Minibinder design against a Bacteroidales DUF1016 N-terminal domain-containing protein

The target was the DUF1016 N-terminal domain-containing protein from Bacteroidales.

Target sequence: MTDITQIQKPEYDAILRQAVAVIDRTRAMVATTICSAIGTAHWKIGKLLHDRKVESKHGSGVINRLSYDLTHRYPQMGVSPRNLWDMKKFYERFCDSEPKLRQTVAVFPWGHILTLMRKFGKDDNAILYYAQEIKKVVADEVEAFGKELPTSF

Starting binder sequence: SQEVADAAFSVFLGAQNGEVSEESLERFVNEHLRKATSAEDKALLNIALTFVRFVFRRRRERQ

All structures and effects on binding were predicted by computer, not measured.

Round 1 changed the binder's Ser10 to Phe in helix 1 and Phe54 to Leu in helix 3, and the pair was predicted to come out behind the starting design, which remained the reference. Phe10 kept the contact with target Met77 and added Tyr74. Phe54 had lain against target Glu141, Ala144, Phe145 and Glu148, whereas the smaller leucine reached only Ala144 and Phe145. That lost coverage may have mattered, but either mutation could have been responsible.

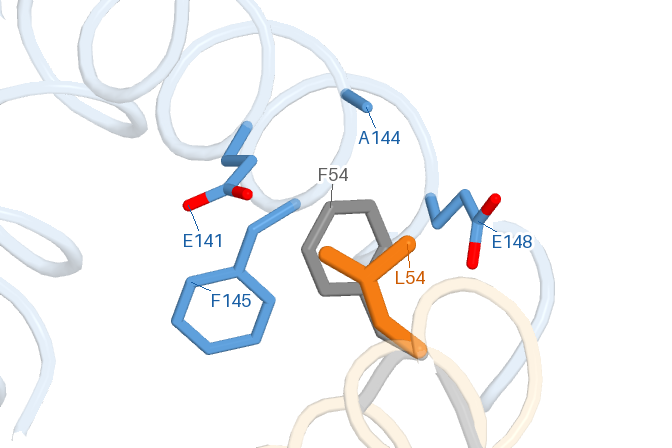
Phe54 to Leu beside target Glu141, Ala144, Phe145 and Glu148, with the old side chain gray, the new one orange and the target's residues blue. Each close-up shows one of several predicted models, with close polar atoms joined by dashes; the discussion ignores those that don't recur across predictions.

With Gly14 to Ile introduced in round 2, predicted affinity fell sharply. This helix 1 glycine had only grazed target Gln76 and Met77, and the variant could not be placed on the target with confidence. The helix probably passed too close to that target loop to admit a branched side chain.

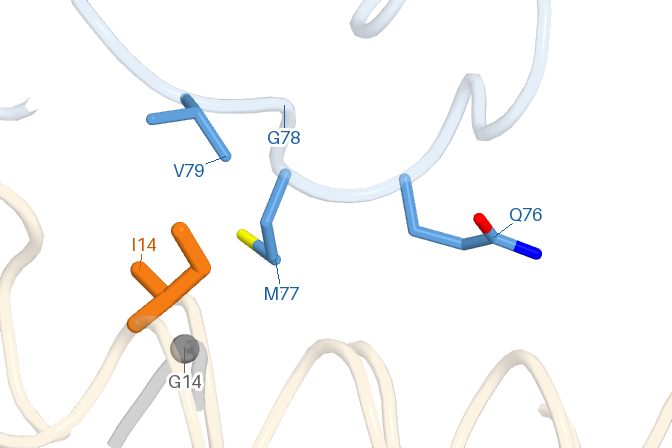
Gly14 to Ile beside target Gln76, Met77, Gly78 and Val79.

Benchmarked against the reference, the round 3 variant, Gly14 to Ala with Glu19 to Ala, ranked far lower for predicted binding. Again no reliable bound structure emerged. Glu19, in the loop after helix 1, had hydrogen-bonded to target Ser80 and Asn83, which an alanine side chain cannot do. Even a methyl group at position 14 might also have caused crowding, but the two effects could not be separated.

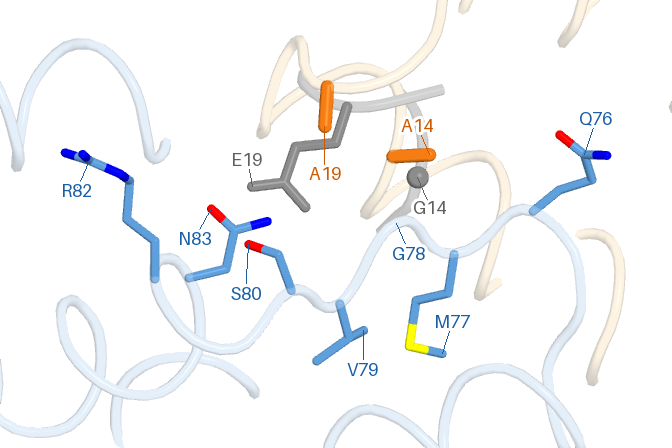
Gly14 to Ala and Glu19 to Ala beside the target stretch from Gln76 to Ser80, with Arg82 and Asn83.

In the presence of Val20 to Lys, in round 4, modelled binding appeared enhanced. Valine in this binder loop had simply rested against target Gln76. Lysine kept that contact and added a hydrogen bond to the backbone of target Pro75, so its length and terminal amine probably explained the gain. This variant became the reference.

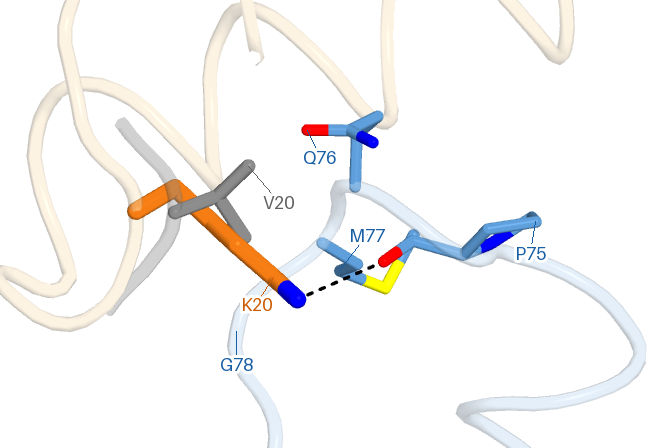
Val20 to Lys beside target Pro75, Gln76, Met77 and Gly78.

Round 5 evaluated Phe54 to Met, which hurt predicted binding. Methionine retained only target Phe145 from the patch that the ring had covered, although binder Arg58 now leaned on target Glu141. As with leucine earlier, a nonaromatic side chain seemed a poor substitute for a broad, flat ring lying along this target helix.

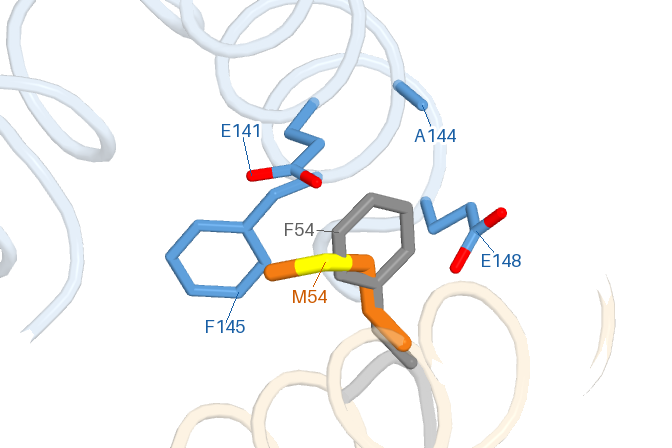
Phe54 to Met beside target Glu141, Ala144, Phe145 and Glu148.

Ala43 to Lys, tested in round 6, was predicted to come out about level with the reference and was not kept. Alanine in helix 3 had touched target Phe153, and lysine touched Ser152 as well. This edge of the interface apparently had room for a long, charged side chain but offered little in return.

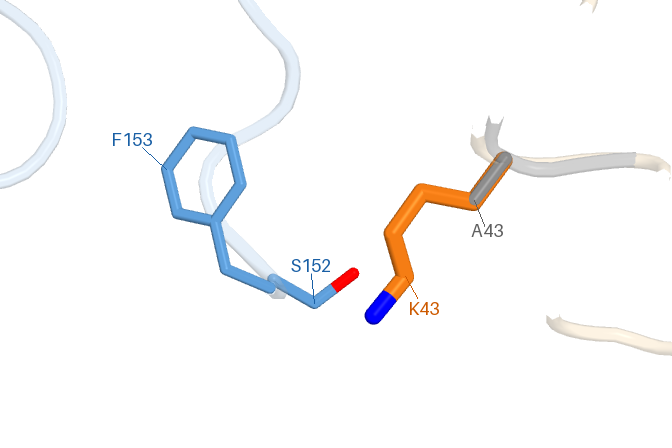
Ala43 to Lys beside target Ser152 and Phe153.

With Glu19 to Leu introduced in round 7, computed affinity fell. Leucine still lay against target Gly78 and Ser80, but the hydrogen bonds to Ser80, its backbone and Asn83 were gone. Hydrophobic bulk apparently could not replace a carboxylate on this polar surface.

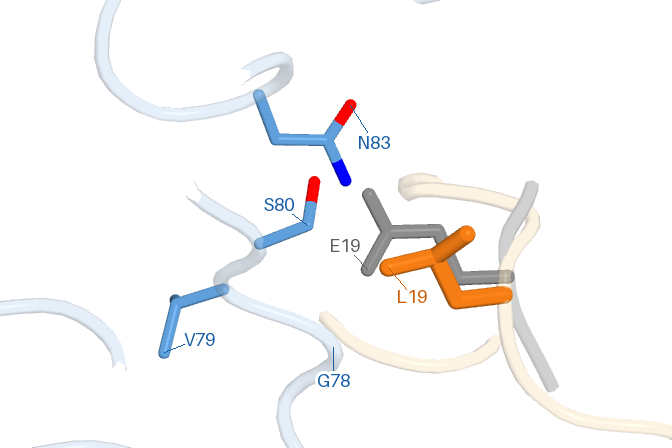
Glu19 to Leu beside target Gly78, Val79, Ser80 and Asn83.

Set against the reference in round 8, the variant with Phe28 to His and Phe51 to Pro ranked far lower for predicted binding. Its position on the target was too uncertain to read contacts from. Phe28 in helix 2 had rested on target Gln76, and Phe51 in helix 3 on target Ile38 and Phe145. A mid-helix proline could have distorted the binder as well as removing an aromatic contact, though the more polar histidine may have contributed.

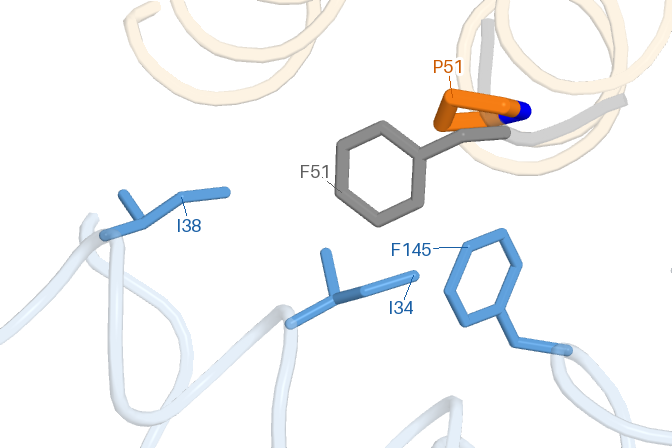
Phe51 to Pro beside target Ile34, Ile38 and Phe145.

In round 9, with Phe9 to Tyr and Thr50 to His present, modelled binding appeared greatly diminished. In helix 1, Phe9 had covered target Ala37 and Ala41, but tyrosine contacted Met77 instead. In helix 3, histidine gave up threonine's contacts with target Phe145 and Glu148 for Pro150. Both larger side chains seemed to fit their original sites poorly, and neither was tested alone.

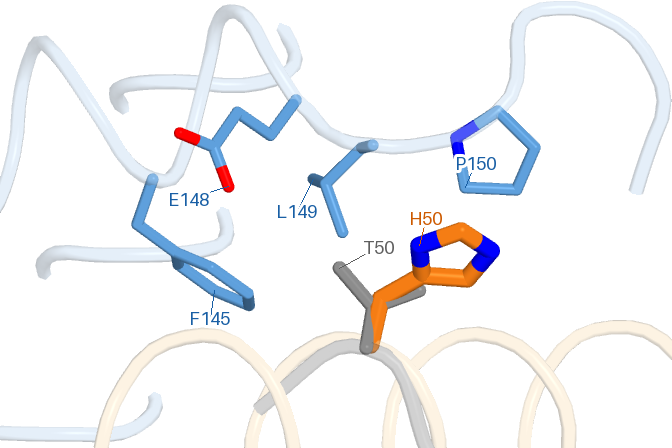
Thr50 to His beside target Phe145, Glu148, Leu149 and Pro150.

Round 10 evaluated Leu13 to Glu, which badly hurt predicted binding. Leucine in helix 1 had nestled among target Ala41, His42 and Met77. Glutamate formed hydrogen bonds to target His42 and the Gly78 backbone, while binder Asn17 lost its own bonds to those groups and to the Met77 backbone. The mutation thus seemed to bury a charge in a largely nonpolar pocket and take a neighbor's partners.

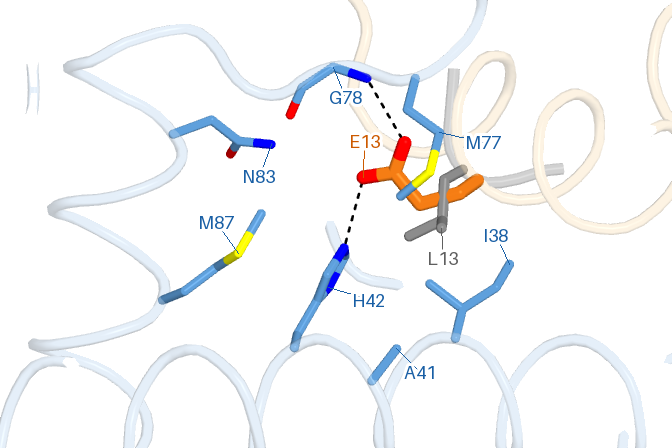
Leu13 to Glu among target Ile38, Ala41, His42, Met77, Gly78, Asn83 and Met87.

Leu13 to Phe and Phe51 to Ala, tested together in round 11, were predicted to come out far behind the reference. Phe13 reached target Met87 in addition to leucine's partners, but binder Phe9 lost target Ala37 and Ala41, and binder Ser10 lost target Met77. Ala51 kept target Phe145 but fell short of Ile38. Crowding at one position and a cavity at the other were both plausible causes.

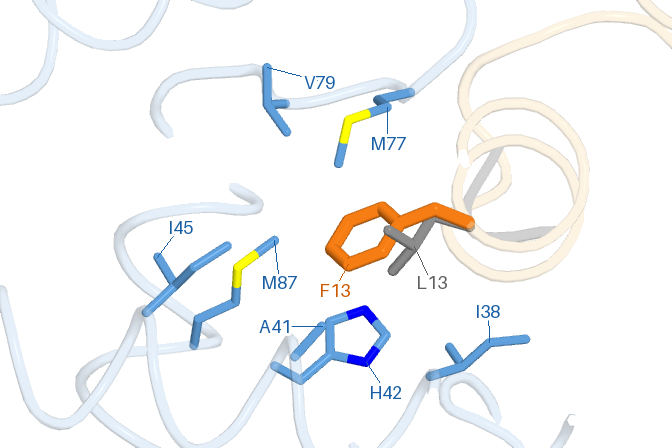
Leu13 to Phe among target Ile38, Ala41, His42, Ile45, Met77, Val79 and Met87.

With Asn17 to Asp and Arg62 to Lys introduced in round 12, predicted affinity dropped steeply. Lys62, near the end of helix 3, preserved the salt bridge to target Glu141. Asp17 in helix 1 hydrogen-bonded to target His42 and Asn83, but lost asparagine's bonds to the Met77 and Gly78 backbone, and binder Glu19 lost its bond to target Asn83. Aspartate lacks the amide that donates to backbone carbonyls, making it the likelier cause, although it was not isolated.

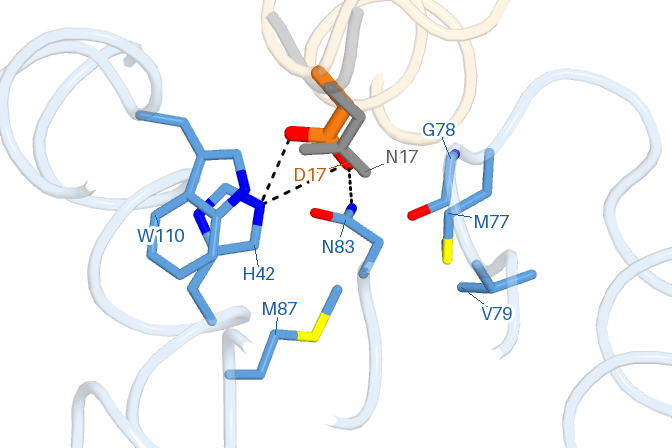
Asn17 to Asp among target His42, Met77, Gly78, Val79, Asn83, Met87 and Trp110.

Compared with the reference in round 13, the Ser10 to Trp variant ranked far lower for predicted binding. Serine and tryptophan both touched target Tyr74 and Met77, so the contacts did not explain the loss. The large ring may have been hard to accommodate, which would also fit the round 1 variant carrying phenylalanine here.

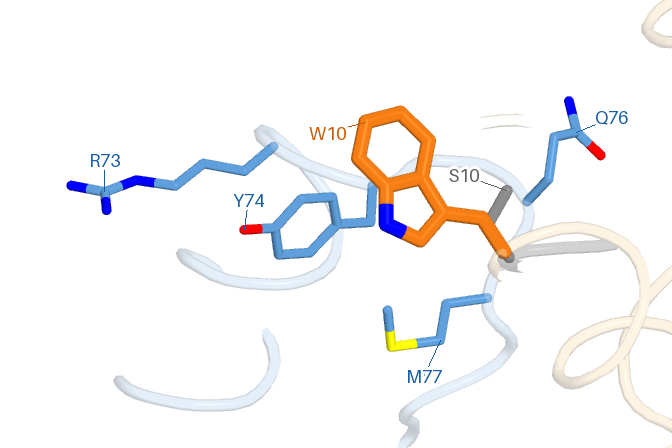
Ser10 to Trp beside target Arg73, Tyr74, Gln76 and Met77.

In the presence of Leu13 to Phe alone, in round 14, modelled binding appeared much diminished. The ring again reached target Met87, and binder Phe9 again lost target Ala37 and Ala41. This mutation was therefore enough for a large predicted loss without Phe51 to Ala, probably because its bulk disturbed the seating of helix 1.

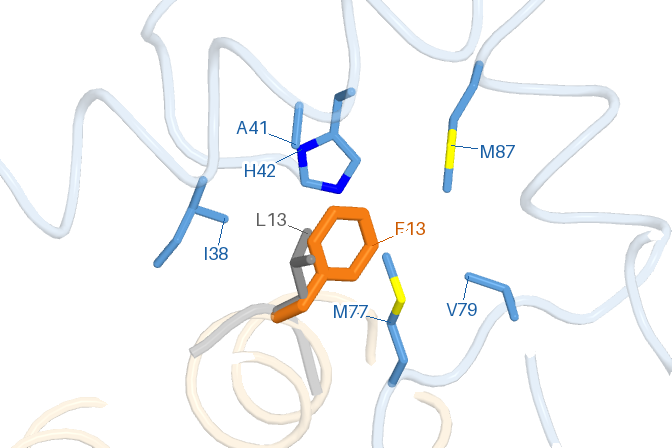
Leu13 to Phe among target Ile38, Ala41, His42, Met77, Val79 and Met87.

Round 15 evaluated Gln16 to Lys, which severely hurt predicted binding. Glutamine in helix 1 had lain against target Ile38 and Pro109 and hydrogen-bonded to the Trp110 backbone. Lysine kept only Ile38, and binder Glu19 lost some contact with target Ser80. The site seemed to need a neutral amide, which can accept hydrogen bonds as well as donate them.

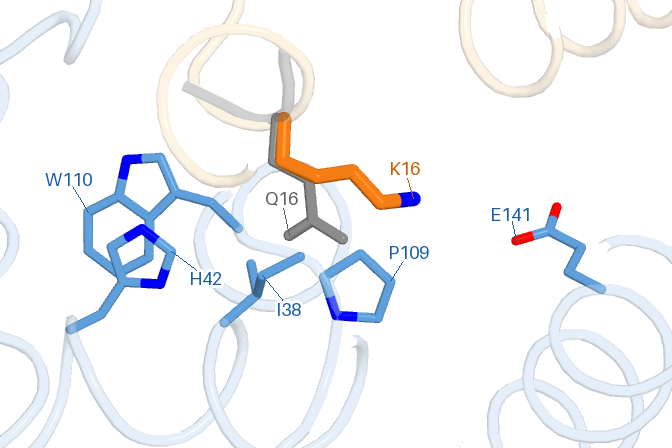
Gln16 to Lys beside target Ile38, His42, Pro109, Trp110 and Glu141.

Asp6 to Glu and Arg58 to Lys, tested together in round 16, were predicted to come out ahead of the reference and were carried forward into a new one. Asp6 in helix 1 had rested on target Tyr74, whereas glutamate only brushed Arg73 and Tyr74. Position 58 in helix 3 remained at the fringe of target Glu141. Binder Phe51 regained contact with target Ile34, but it had also done so in several losing variants. The contacts did not explain the gain, and neither charge-preserving mutation could be credited alone.

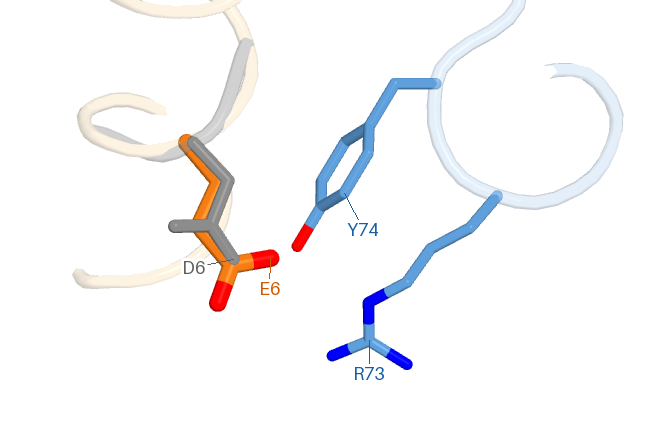
Asp6 to Glu beside target Arg73 and Tyr74.

With Ser10 to Ala and Leu13 to Met introduced in round 17, computed affinity held about steady, and the reference stayed. Ala10 kept target Tyr74 and Met77, and Met13 matched leucine's contacts with target Ile38, Ala41, His42 and Met77. Binder Ser24 in helix 2 lost a hydrogen bond to target Gln76 at no evident net cost. Both replacements were close in size to the originals, which probably preserved the fit.

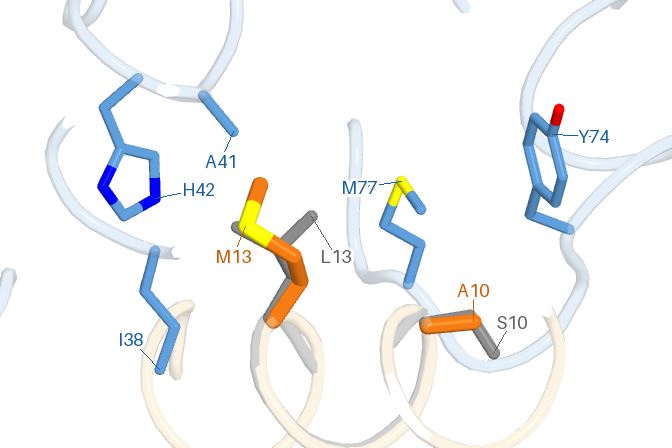
Ser10 to Ala and Leu13 to Met beside target Ile38, Ala41, His42, Tyr74 and Met77.

Benchmarked against the reference in round 18, the single Leu13 to Met variant ranked about equally for predicted binding and was not kept. Methionine again touched the same target residues as leucine. Taken with the glutamate and phenylalanine results, this suggested a pocket suited to a medium-sized, uncharged aliphatic side chain.

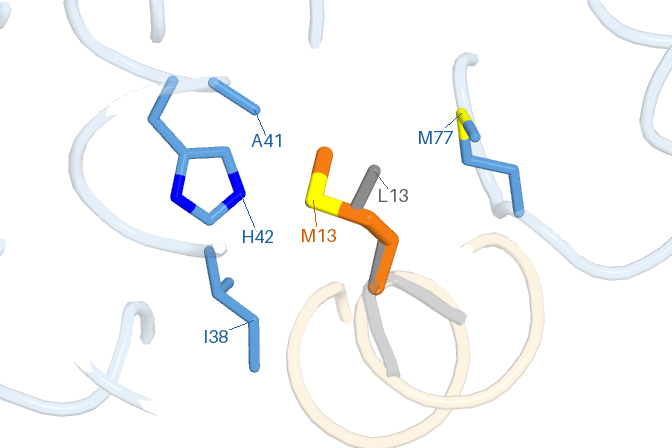
Leu13 to Met among target Ile38, Ala41, His42 and Met77.

The best design overall was the round 16 reference, carrying Asp6 to Glu, Val20 to Lys and Arg58 to Lys. It was predicted to bind better than the starting design, with a confidently modelled interface.

Final binder sequence: SQEVAEAAFSVFLGAQNGEKSEESLERFVNEHLRKATSAEDKALLNIALTFVRFVFRKRRERQ

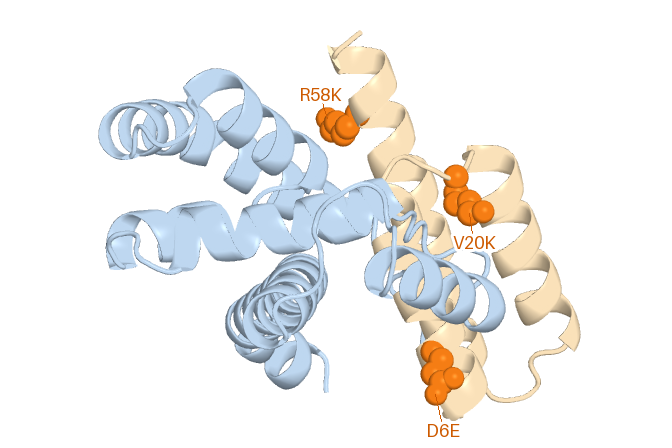
The final complex, with the target pale blue, the binder pale orange and the side chains at the mutated positions 6, 20 and 58 as orange spheres.

Overall, the predictions favored closely fitted hydrophobic side chains against the target's helices: binder Leu13 or Met13 among target Ile38, Ala41, His42 and Met77, and binder Phe54 across target Glu141 to Glu148. Binder Phe9, Phe12, Thr50 and Phe51 completed that surface, and Arg57 and Arg62 formed salt bridges to target Glu148 and Glu141, though none of these was mutated alone. Against the target's loops, the predictions favored specific hydrogen-bonding groups: binder Gln16 to the target Trp110 backbone, binder Glu19 to target Ser80 and Asn83, binder Lys20 to the target Pro75 backbone, and probably binder Asn17 to target His42 and the Met77 and Gly78 backbone.

They also favored glycine at binder position 14, a small residue at 10 and the pairing of Glu6 with Lys58, while position 43 tolerated lysine. The changes they argued against were bulk at 10 or 14, a ring or negative charge at 13, lysine at 16, loss of the carboxylate at 19, loss of the ring at 54 and, less certainly, aspartate at 17 or proline within helix 3.